# Substitutions in an antibody Fv against a DUF433 protein

The target is a DUF433 domain-containing protein from a Planctomycetales bacterium. The modelled site spans several loops, their neighbouring helices and a strand near the C-terminus.

Target sequence: MWYTDEMNSQLLITNHIELRPNRDGQLRAFIVGTRIRVQDIVSDHERHGLTPEQIAREYSQLTLGQIHAALSFYFDHRDEILNDMRVDDDLVRSIESKHGQQVNGGKDAGHNPLSS

Starting Fv: VH: EVKLHQSGAELVNPGASVKISCKAPGYFFSYYYIEWVKQRPGHGLEWIGEIDLRDGDSNYNEKFKDKATFTADTSSNTAYMQLSSLTSDDSAVYYCAKNSLRYWGQGTTVTVSS VL: DIELTQSPSSMYASLGERVTITCKASQDINNYINWFQQKPGKSPKTLIYHTDNLADGVPSRFSGSGSGQDYSLIISSLEFEDMGIYYCLQFLNFKYTFGGGTKLELK

Structure prediction before any mutation:
Amino acid sequence: MWYTDEMNSQLLITNHIELRPNRDGQLRAFIVGTRIRVQDIVSDHERHGLTPEQIAREYSQLTLGQIHAALSFYFDHRDEILNDMRVDDDLVRSIESKHGQQVNGGKDAGHNPLSS
Amino acid sequence: EVKLHQSGAELVNPGASVKISCKAPGYFFSYYYIEWVKQRPGHGLEWIGEIDLRDGDSNYNEKFKDKATFTADTSSNTAYMQLSSLTSDDSAVYYCAKNSLRYWGQGTTVTVSS
Amino acid sequence: DIELTQSPSSMYASLGERVTITCKASQDINNYINWFQQKPGKSPKTLIYHTDNLADGVPSRFSGSGSGQDYSLIISSLEFEDMGIYYCLQFLNFKYTFGGGTKLELK
């Protein structure tokens, strides 16, 4: 049962999504407590046709509530998420053209050869 | 069925390095992280860290930050883990896994000789 | 780091017995816990994800429960193919910690 002490309406916000900087200092939306981005869920659902139930079963960390929260966040911020996906896709292509297909996992958390 | 293929067993000298490969099959999901796990007899399972196959974004367990180094080859969907300055404590089976430990490789046994 | 204390470290049980394996976390892990089975010479296999969700293909005799710091894996009626080592795993905040494992052997 939902109450507020002040008898005023309050916006309900999901506690499943957080904004956090990636290795390049750019804000991205993540499922709280994980490295899974909203854009990863969007790609699985929109690009690859997986249902929310299929996505939840394939990731040994995610609940259906978290998946639906990611999709809800996406539809409220569609242009931003699609732009983030485009930017990140372009970055991957740039790595491939400059370094062949070899990438290094940096030891300073969040380090990425592209962002250097 | 998603299967990860790891390189074969290694017998190495103390102080040396070894590089283990883990090949993921082609496209399946957007989350491209490969996780690495160590298993020693009597010590159970330990998470070493993870690397994104596309751009190298990585997260290391602090215990292994000076021991393990991750790289990847995006064209072949292959991740690598190099273990350096090997000692007898590094003798173990090493696994790679994908999709948050949902799919596992067959394991690579590393034996550090005396 | 979050520690998981898994109990027991080993046990013997008879076919048809109810088996309970426990995992206690050093802090609240908000149900961010999975359970794995590992048979000799094989890679680990997910049994239960996110506390109490049965993974595809896993028999219904397996179940999970818990909250906060205290979690359990239950086998309602032990079968011969259930021999092996069982592990819990917490995955809160980008760090994974395994329990010490429970070796389950038949009497």
């Amino acid at each position: 049962m939902w109450y507020t002490d002040e008898m005023n309406s309050q916006l309900l916000i999901t506690n499943h999504i957080e904004l956090r900087p990636n290795r390049d200092g750019q804000l991205r939306a993540f499922i709280v407590g994980t490295r899974i981005r909203v854009q990863d869920i969007v790609s699985d659902h929109e690009r690859h046709g997986l249902t929310p139930e299929q996505i939840a079963r394939e990731y040994s960390q995610l609940t259906l509530g978290q998946i639906h929260a990611a999709l809800s966040f996406y539809f409220d911020h569609r242009d931003e998420i699609l732009n983030d996906m485009r930017v990140d896709d372009d970055l991957v292509r740039s790595i491939e053209s400059k370094h062949g297909q070899q990438v290094n996992g940096g030891k300073d958390a969040g380090h990425n050869p592209l962002s250097s | 069925e998603v299967k990860l293929h790891q390189s074969g067993a290694e017998l190495v000298n103390p102080g040396a390095s070894v590089k283990i490969s883990c090949k993921a099959p082609g496209y399946f999901f957007s989350y491209y992280y490969i996780e690495w796990v160590k298993q020693r007899p009597g010590h159970g399972l330990e998470w070493i860290g993870e690397i994104d196959l596309r751009d190298g974004d990585s997260n290391y367990n602090e215990k292994f930050k000076d021991k393990a180094t991750f790289t990847a080859d995006t064209s072949s969907n292959t991740a690598y883990m190099q273990l350096s300055s090997l000692t007898s404590d590094d003798s173990a089976v090493y696994y790679c896994a994908k999709n948050s430990l949902r799919y596992w490789g067959q394991g690579t046994t590393v034996t550090v000789s005396s | 780091d979050i520690e998981l204390t898994q109990s027991p470290s080993s046990m013997y049980a008879s076919l048809g017995e109810r088996v309970t394996i426990t995992c206690k976390a050093s802090q609240d892990i908000n149900n961010y816990i999975n359970w794995f089975q590992q048979k000799p010479g094989k890679s680990p296999k997910t049994l239960i994800y996110h506390t109490d969700n049965l993974a595809d293909g896993v028999p219904s005799r397996f179940s999970g429960s818990g909250s906060g710091q205290d979690y359990s894996l239950i086998i309602s009626s032990l079968e011969f193919e259930d021999m092996g080592i069982y592990y819990c795993l917490q995955f809160l905040n980008f760090k994974y910690t395994f329990g010490g494992g429970t070796k389950l052997e038949l009497k």

All structures and binding outcomes here are computed predictions, not measurements. Numbering is sequential along each chain and follows no antibody scheme. Binder residues are labelled heavy or light, and unlabelled residues belong to the target. Each variant is compared with the template, the best design so far.

## Heavy Y31F and heavy N99S

Heavy Y31 in CDR-H1 rests against R35, I36 and Y59, while heavy N99 in CDR-H3 grazes E58, Y59 and S60. In the prediction, the pair appears to compromise binding severely. The variant cannot be placed reliably on the target, so neither the lost hydroxyl nor the shortened polar side chain can be singled out.

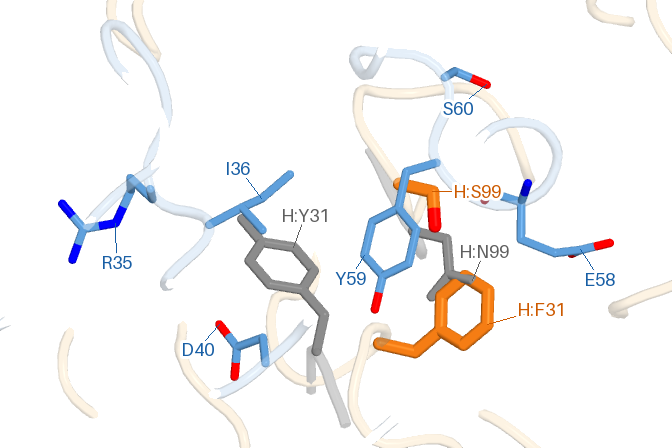
Heavy Y31F and heavy N99S are laid onto the template's pose near R35, I36, E58 and Y59, with old side chains gray, new ones orange and target residues blue. The close-ups each come from a single predicted structure, whose polar contacts are dashed; the text counts only contacts that most of the models share.

## Light Y49L

Light Y49, a framework residue, lies against S60. With leucine here, predicted binding goes down. No dependable pose emerges, though a branched side chain may cover this loop less well than a flat ring.

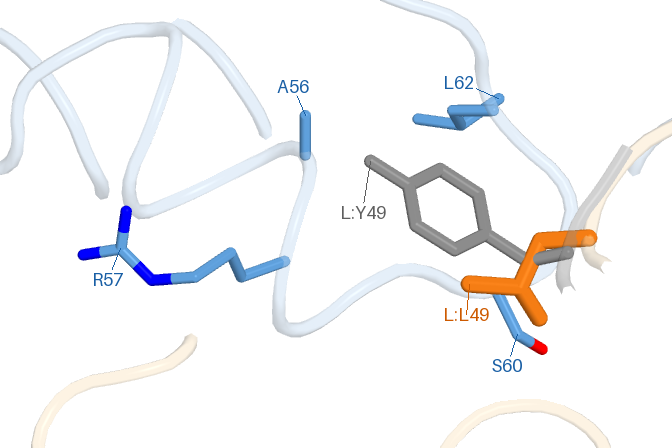
Light Y49L is shown with A56, R57, S60 and L62.

## Heavy D57Y and light Y49H

Heavy D57 in CDR-H2 forms salt bridges with R23 and R35, and light Y49 contacts S60. The variant is predicted to perform like the template, which is retained. Heavy Y57 trades the salt bridges for packing against R23 and S115, and light H49 still meets S60. Histidine may be an adequate replacement ring, although opposing effects of the two substitutions could also cancel.

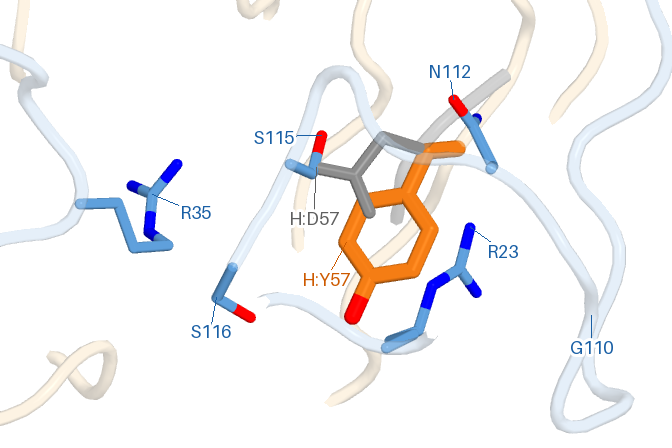
Heavy D57Y is shown with R23, R35 and S115.

## Heavy Y33W and light F94T

Heavy Y33 in CDR-H1 packs against R35 and hydrogen-bonds to it, while light F94 in CDR-L3 touches R20, G33, T34 and R35. The pair amounts to a predicted upgrade to binding and enters the template.

Both new side chains pack against R35. Heavy D57 loses its salt bridge to that arginine, and heavy R54 gains one to D89. A broad indole may suit the flat guanidinium group, and threonine may leave it more room, but the credit cannot be divided.

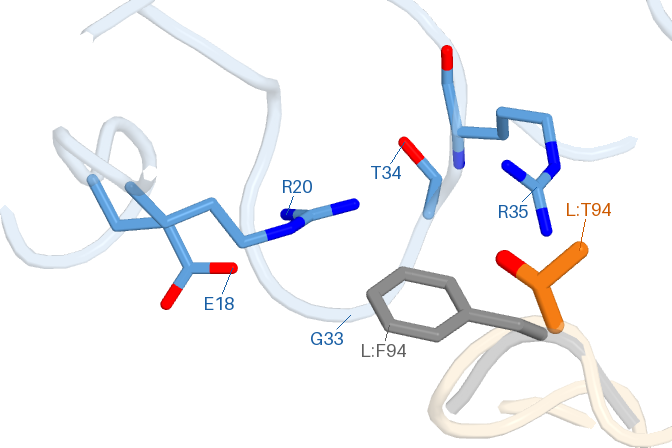
Light F94T is shown with R20, G33, T34 and R35.

## Heavy Y31N

In the new template, heavy Y31 lies against I36 and Y59. As modelled, asparagine appears to compromise binding. Heavy N31 keeps Y59 but no longer reaches I36, and added heavy-chain hydrogen bonds to G106 and K107 do not compensate. A small polar amide probably covers this hydrophobic patch poorly.

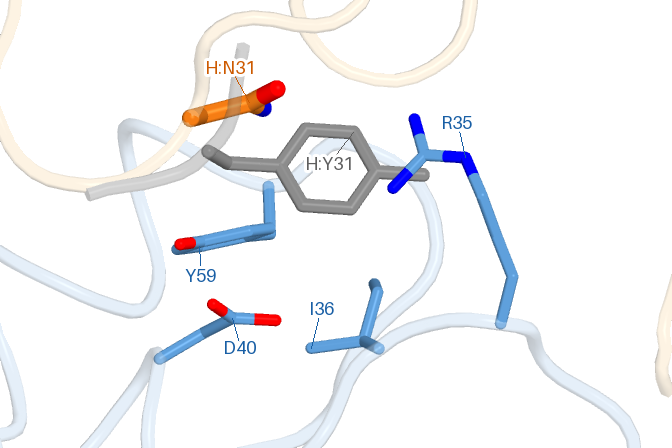
Heavy Y31N is shown with R35, I36, D40 and Y59.

## Light Y32G

Light Y32 in CDR-L1 covers V32 and G33 and hydrogen-bonds to Q66 and the V32 backbone. Computed binding falls with glycine. The position makes no lasting contact, and light N34 loses its bond to S60. The likely cost is the removal of both a packing surface and a hydrogen-bonding hydroxyl.

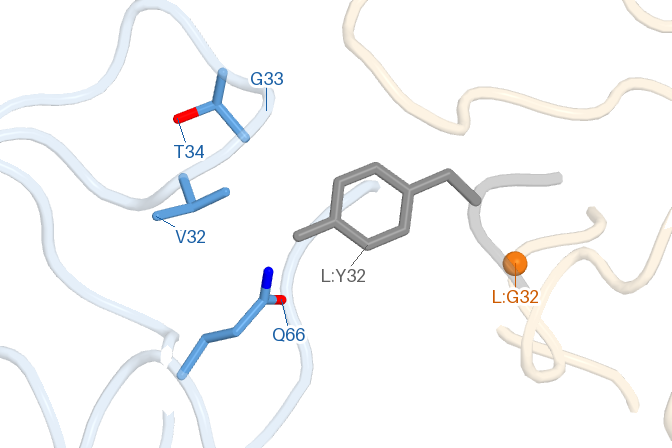
Light Y32G is shown with V32, G33, T34 and Q66.

## Light N34D and light N93Y

Light N34 in CDR-L1 hydrogen-bonds to the S60 backbone, and light N93 in CDR-L3 pairs backbone to backbone with G33. The variant is predicted to underperform the template by a wide margin, and its pose is uncertain. Aspartate lacks the amide's hydrogen-bond donor and tyrosine adds bulk, so either could be responsible.

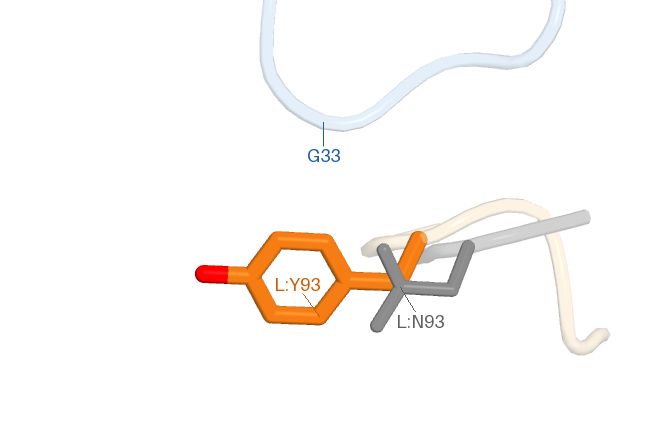
Light N93Y is shown with G33.

## Light L92N

Light L92 in CDR-L3 only brushes G33. Asparagine represents a large downgrade to predicted binding. Light N92 has no persistent target contact, and the salt bridge from heavy R54 to D89 disappears. The contacts do not explain so large a drop, though the leucine may help shape its own loop.

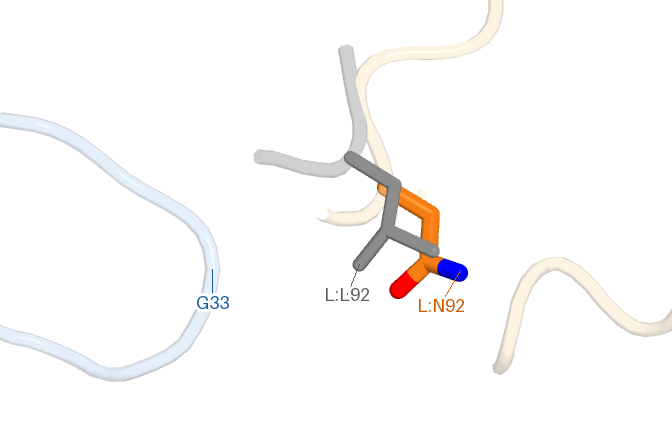
Light L92N is shown with G33.

## Light T94S

Light T94 packs against R35. In the model, serine appears to boost binding, and it is carried into the template.

Light S94 keeps the packing and adds a hydrogen bond to the R35 backbone, while heavy R54 switches its salt bridge from D89 to D40. Without threonine's methyl group, the hydroxyl can probably approach the main chain more easily. This fits a preference for a small residue at a position that began as phenylalanine.

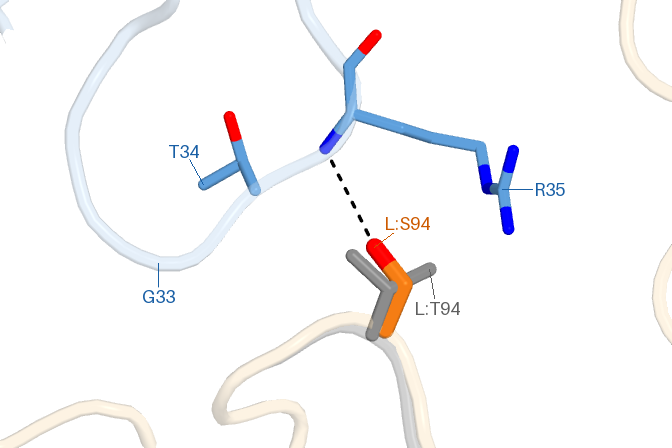
Light T94S is shown with G33, T34 and R35.

## Heavy Y31N in the light S94 template

Heavy Y31 now contacts R35, I36 and Y59. With asparagine, expected binding goes down. Only the Y59 contact survives, and heavy R54 loses its bridge to D40. A new salt bridge from heavy E35 to R35 does not rescue the variant, again suggesting that the tyrosine's coverage matters.

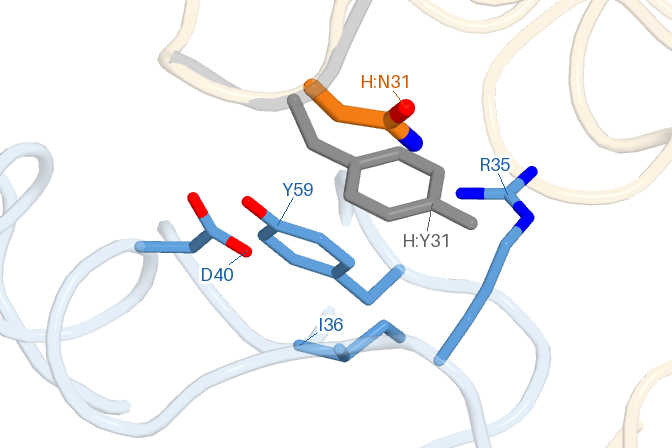
Heavy Y31N is shown among R35, I36, D40 and Y59.

## Heavy F28Y and light I33L

Heavy F28 in CDR-H1 leans on H48, whereas light I33 in CDR-L1 has no stable target contact. The variant underperforms the template in the prediction. Heavy Y28 only skims H48, and light L33 stays out of the interface. Looser packing at H48 is a plausible cause, but this pair alone cannot establish it.

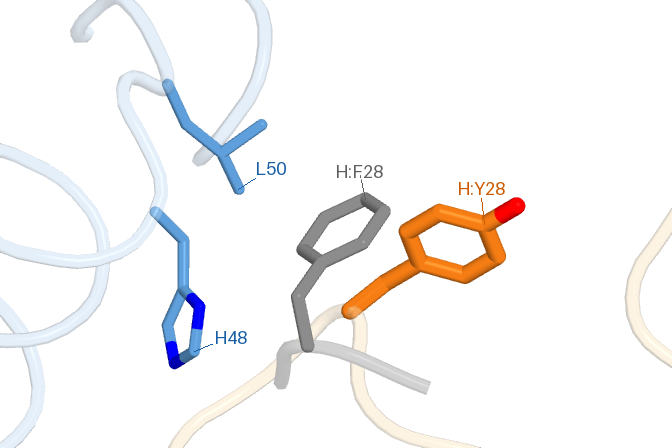
Heavy F28Y is shown with H48 and L50.

## Heavy S58A

Heavy S58 in CDR-H2 touches G105 and hydrogen-bonds to the G106 backbone. Alanine counts as neutral for predicted binding and is not adopted. It retains the G105 contact, and a new backbone bond between heavy G56 and G106 may make up for the missing hydroxyl.

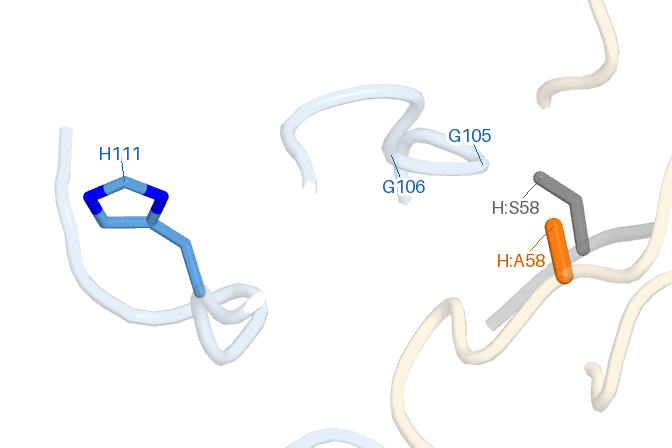
Heavy S58A is shown with G105, G106 and H111.

## Heavy F28Y and heavy Y31N

Heavy F28 contacts H48, and heavy Y31 covers R35, I36 and Y59. As computed, replacing both appears to compromise binding greatly. Heavy Y28 meets H48 through a backbone hydrogen bond in place of packing, heavy N31 keeps only Y59, and heavy S30 loses its bond to S43. The drop exceeds that of heavy Y31N alone, suggesting that heavy F28Y adds a cost.

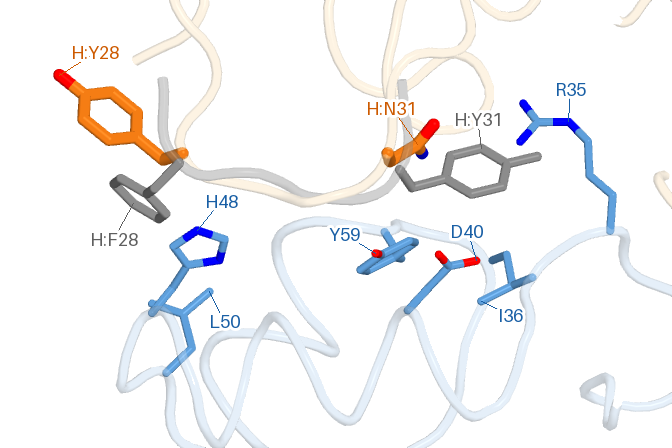
Heavy F28Y and heavy Y31N are shown with R35, I36, H48 and Y59.

## Heavy D55V

Heavy D55 in CDR-H2 forms a salt bridge with R23. Modelled binding declines with valine. Heavy V55 finds new packing against I95, N112 and L114, but the bridge is gone, as is the one between heavy R54 and D40. Charge pairing seems to be worth more here than added nonpolar contact.

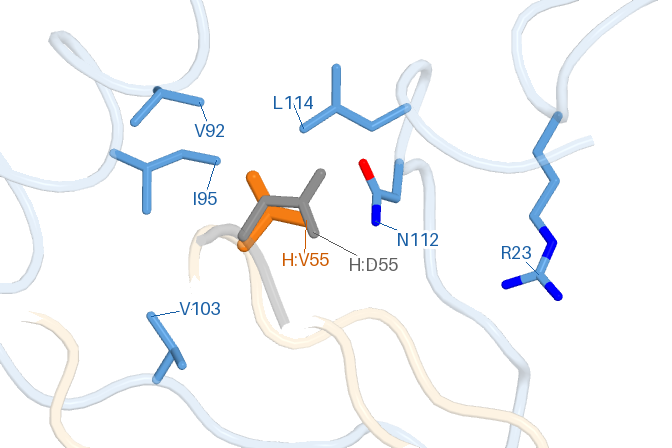
Heavy D55V is shown with R23, I95, N112 and L114.

## Heavy S58A and light Y96R

Heavy S58 contacts G105 and G106, and light Y96 in CDR-L3 hydrogen-bonds to Q61. The variant is predicted to fall far short of the template, and no reliable pose is found. Because heavy S58A alone is neutral, light Y96R is the likelier cause. It may forfeit the Q61 bond while bringing positive charge toward a site that already presents R35.

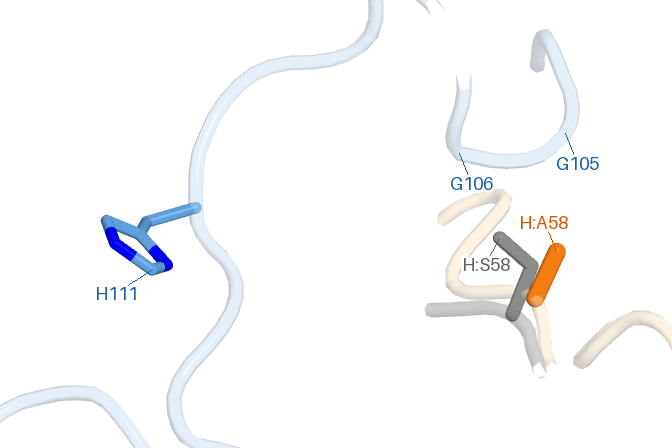
Heavy S58A is shown beside G105, G106 and H111.

## Light Y49V

Light Y49 still rests on S60. Valine is a downgrade to computed binding. Light V49 also touches S60, while the links from heavy R54 to D40 and heavy S58 to G106 are lost. With leucine also unfavorable and histidine tolerated in a pair, the position appears to prefer a flat ring.

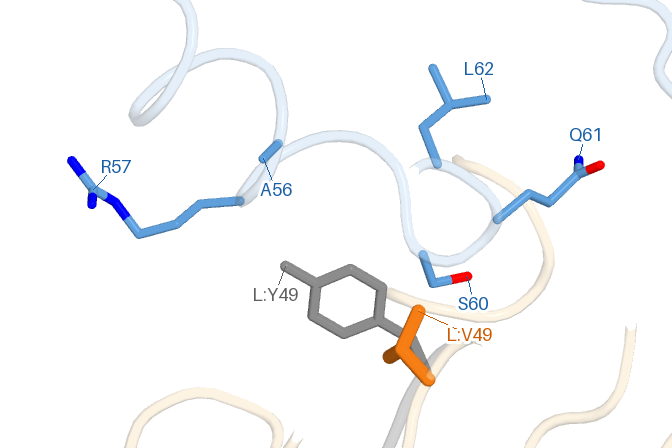
Light Y49V is shown with R57, S60, Q61 and L62.

## Light I33L

Light I33 makes no sustained contact with the target. In the prediction, leucine appears to be neutral, and the template is kept. Light L33 likewise stays clear of the target, and some heavy-chain contacts shift without net effect. This points to heavy F28Y as the likely liability in their earlier pairing.

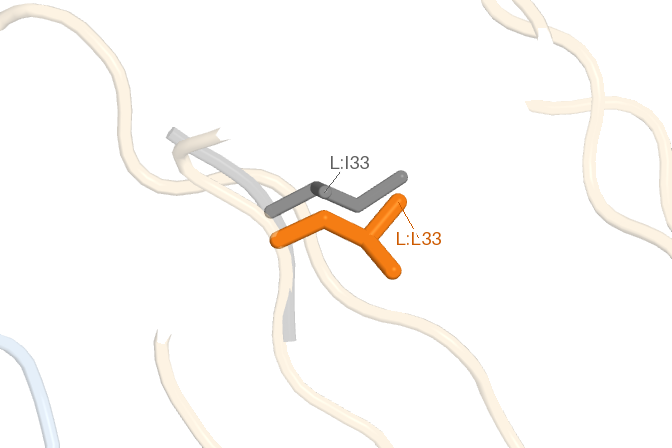
Light I33L is shown with no target residue near enough to draw.

## The final design

The best design carries heavy Y33W and light F94S, the latter reached through threonine. It is predicted to bind far better than the starting Fv, and its interface is modelled with moderate confidence.

Final Fv: VH: EVKLHQSGAELVNPGASVKISCKAPGYFFSYYWIEWVKQRPGHGLEWIGEIDLRDGDSNYNEKFKDKATFTADTSSNTAYMQLSSLTSDDSAVYYCAKNSLRYWGQGTTVTVSS VL: DIELTQSPSSMYASLGERVTITCKASQDINNYINWFQQKPGKSPKTLIYHTDNLADGVPSRFSGSGSGQDYSLIISSLEFEDMGIYYCLQFLNSKYTFGGGTKLELK

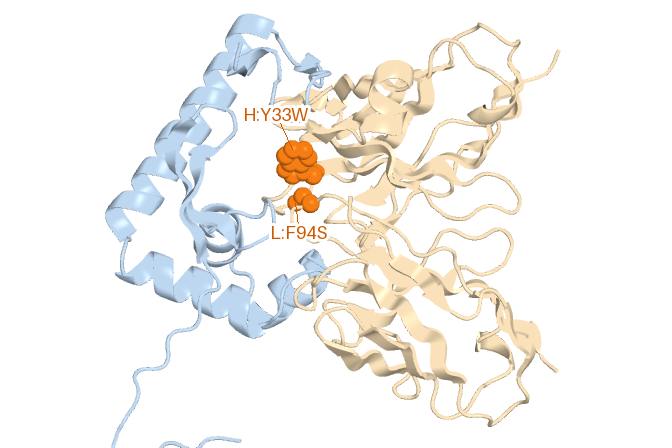
The final complex is shown with the target pale blue, the binder pale orange and the side chains that differ from the start as orange spheres.

## What this target wants from a binder

The predictions favor surrounding R35 with aromatic, acidic and small polar side chains. Heavy Y31 and heavy W33 pack against it, heavy E50 pairs with its charge, and light S94 bonds to its backbone. Serine's benefit is seen in isolation, whereas tryptophan is assessed only in a pair. They also favor phenylalanine at heavy 28 against H48, an acid at heavy 55 facing R23, and tyrosine at light 32 over V32 and G33.

At S60 and Q61, the preferred arrangement is a ring at light 49 with hydrogen bonds from light N34 and light Y96. The heavy framework also pairs with the target backbone from Q101 to G105, although no variant tests those framework positions.

The predictions argue against shrinking the tyrosines at heavy 31 and light 32, placing aliphatic residues at light 49, exchanging the heavy D55 salt bridge for nonpolar packing and, probably, adding charge beside S60 and Q61. They also favor keeping leucine at light 92, where sparse target contact does not make a residue safe to replace.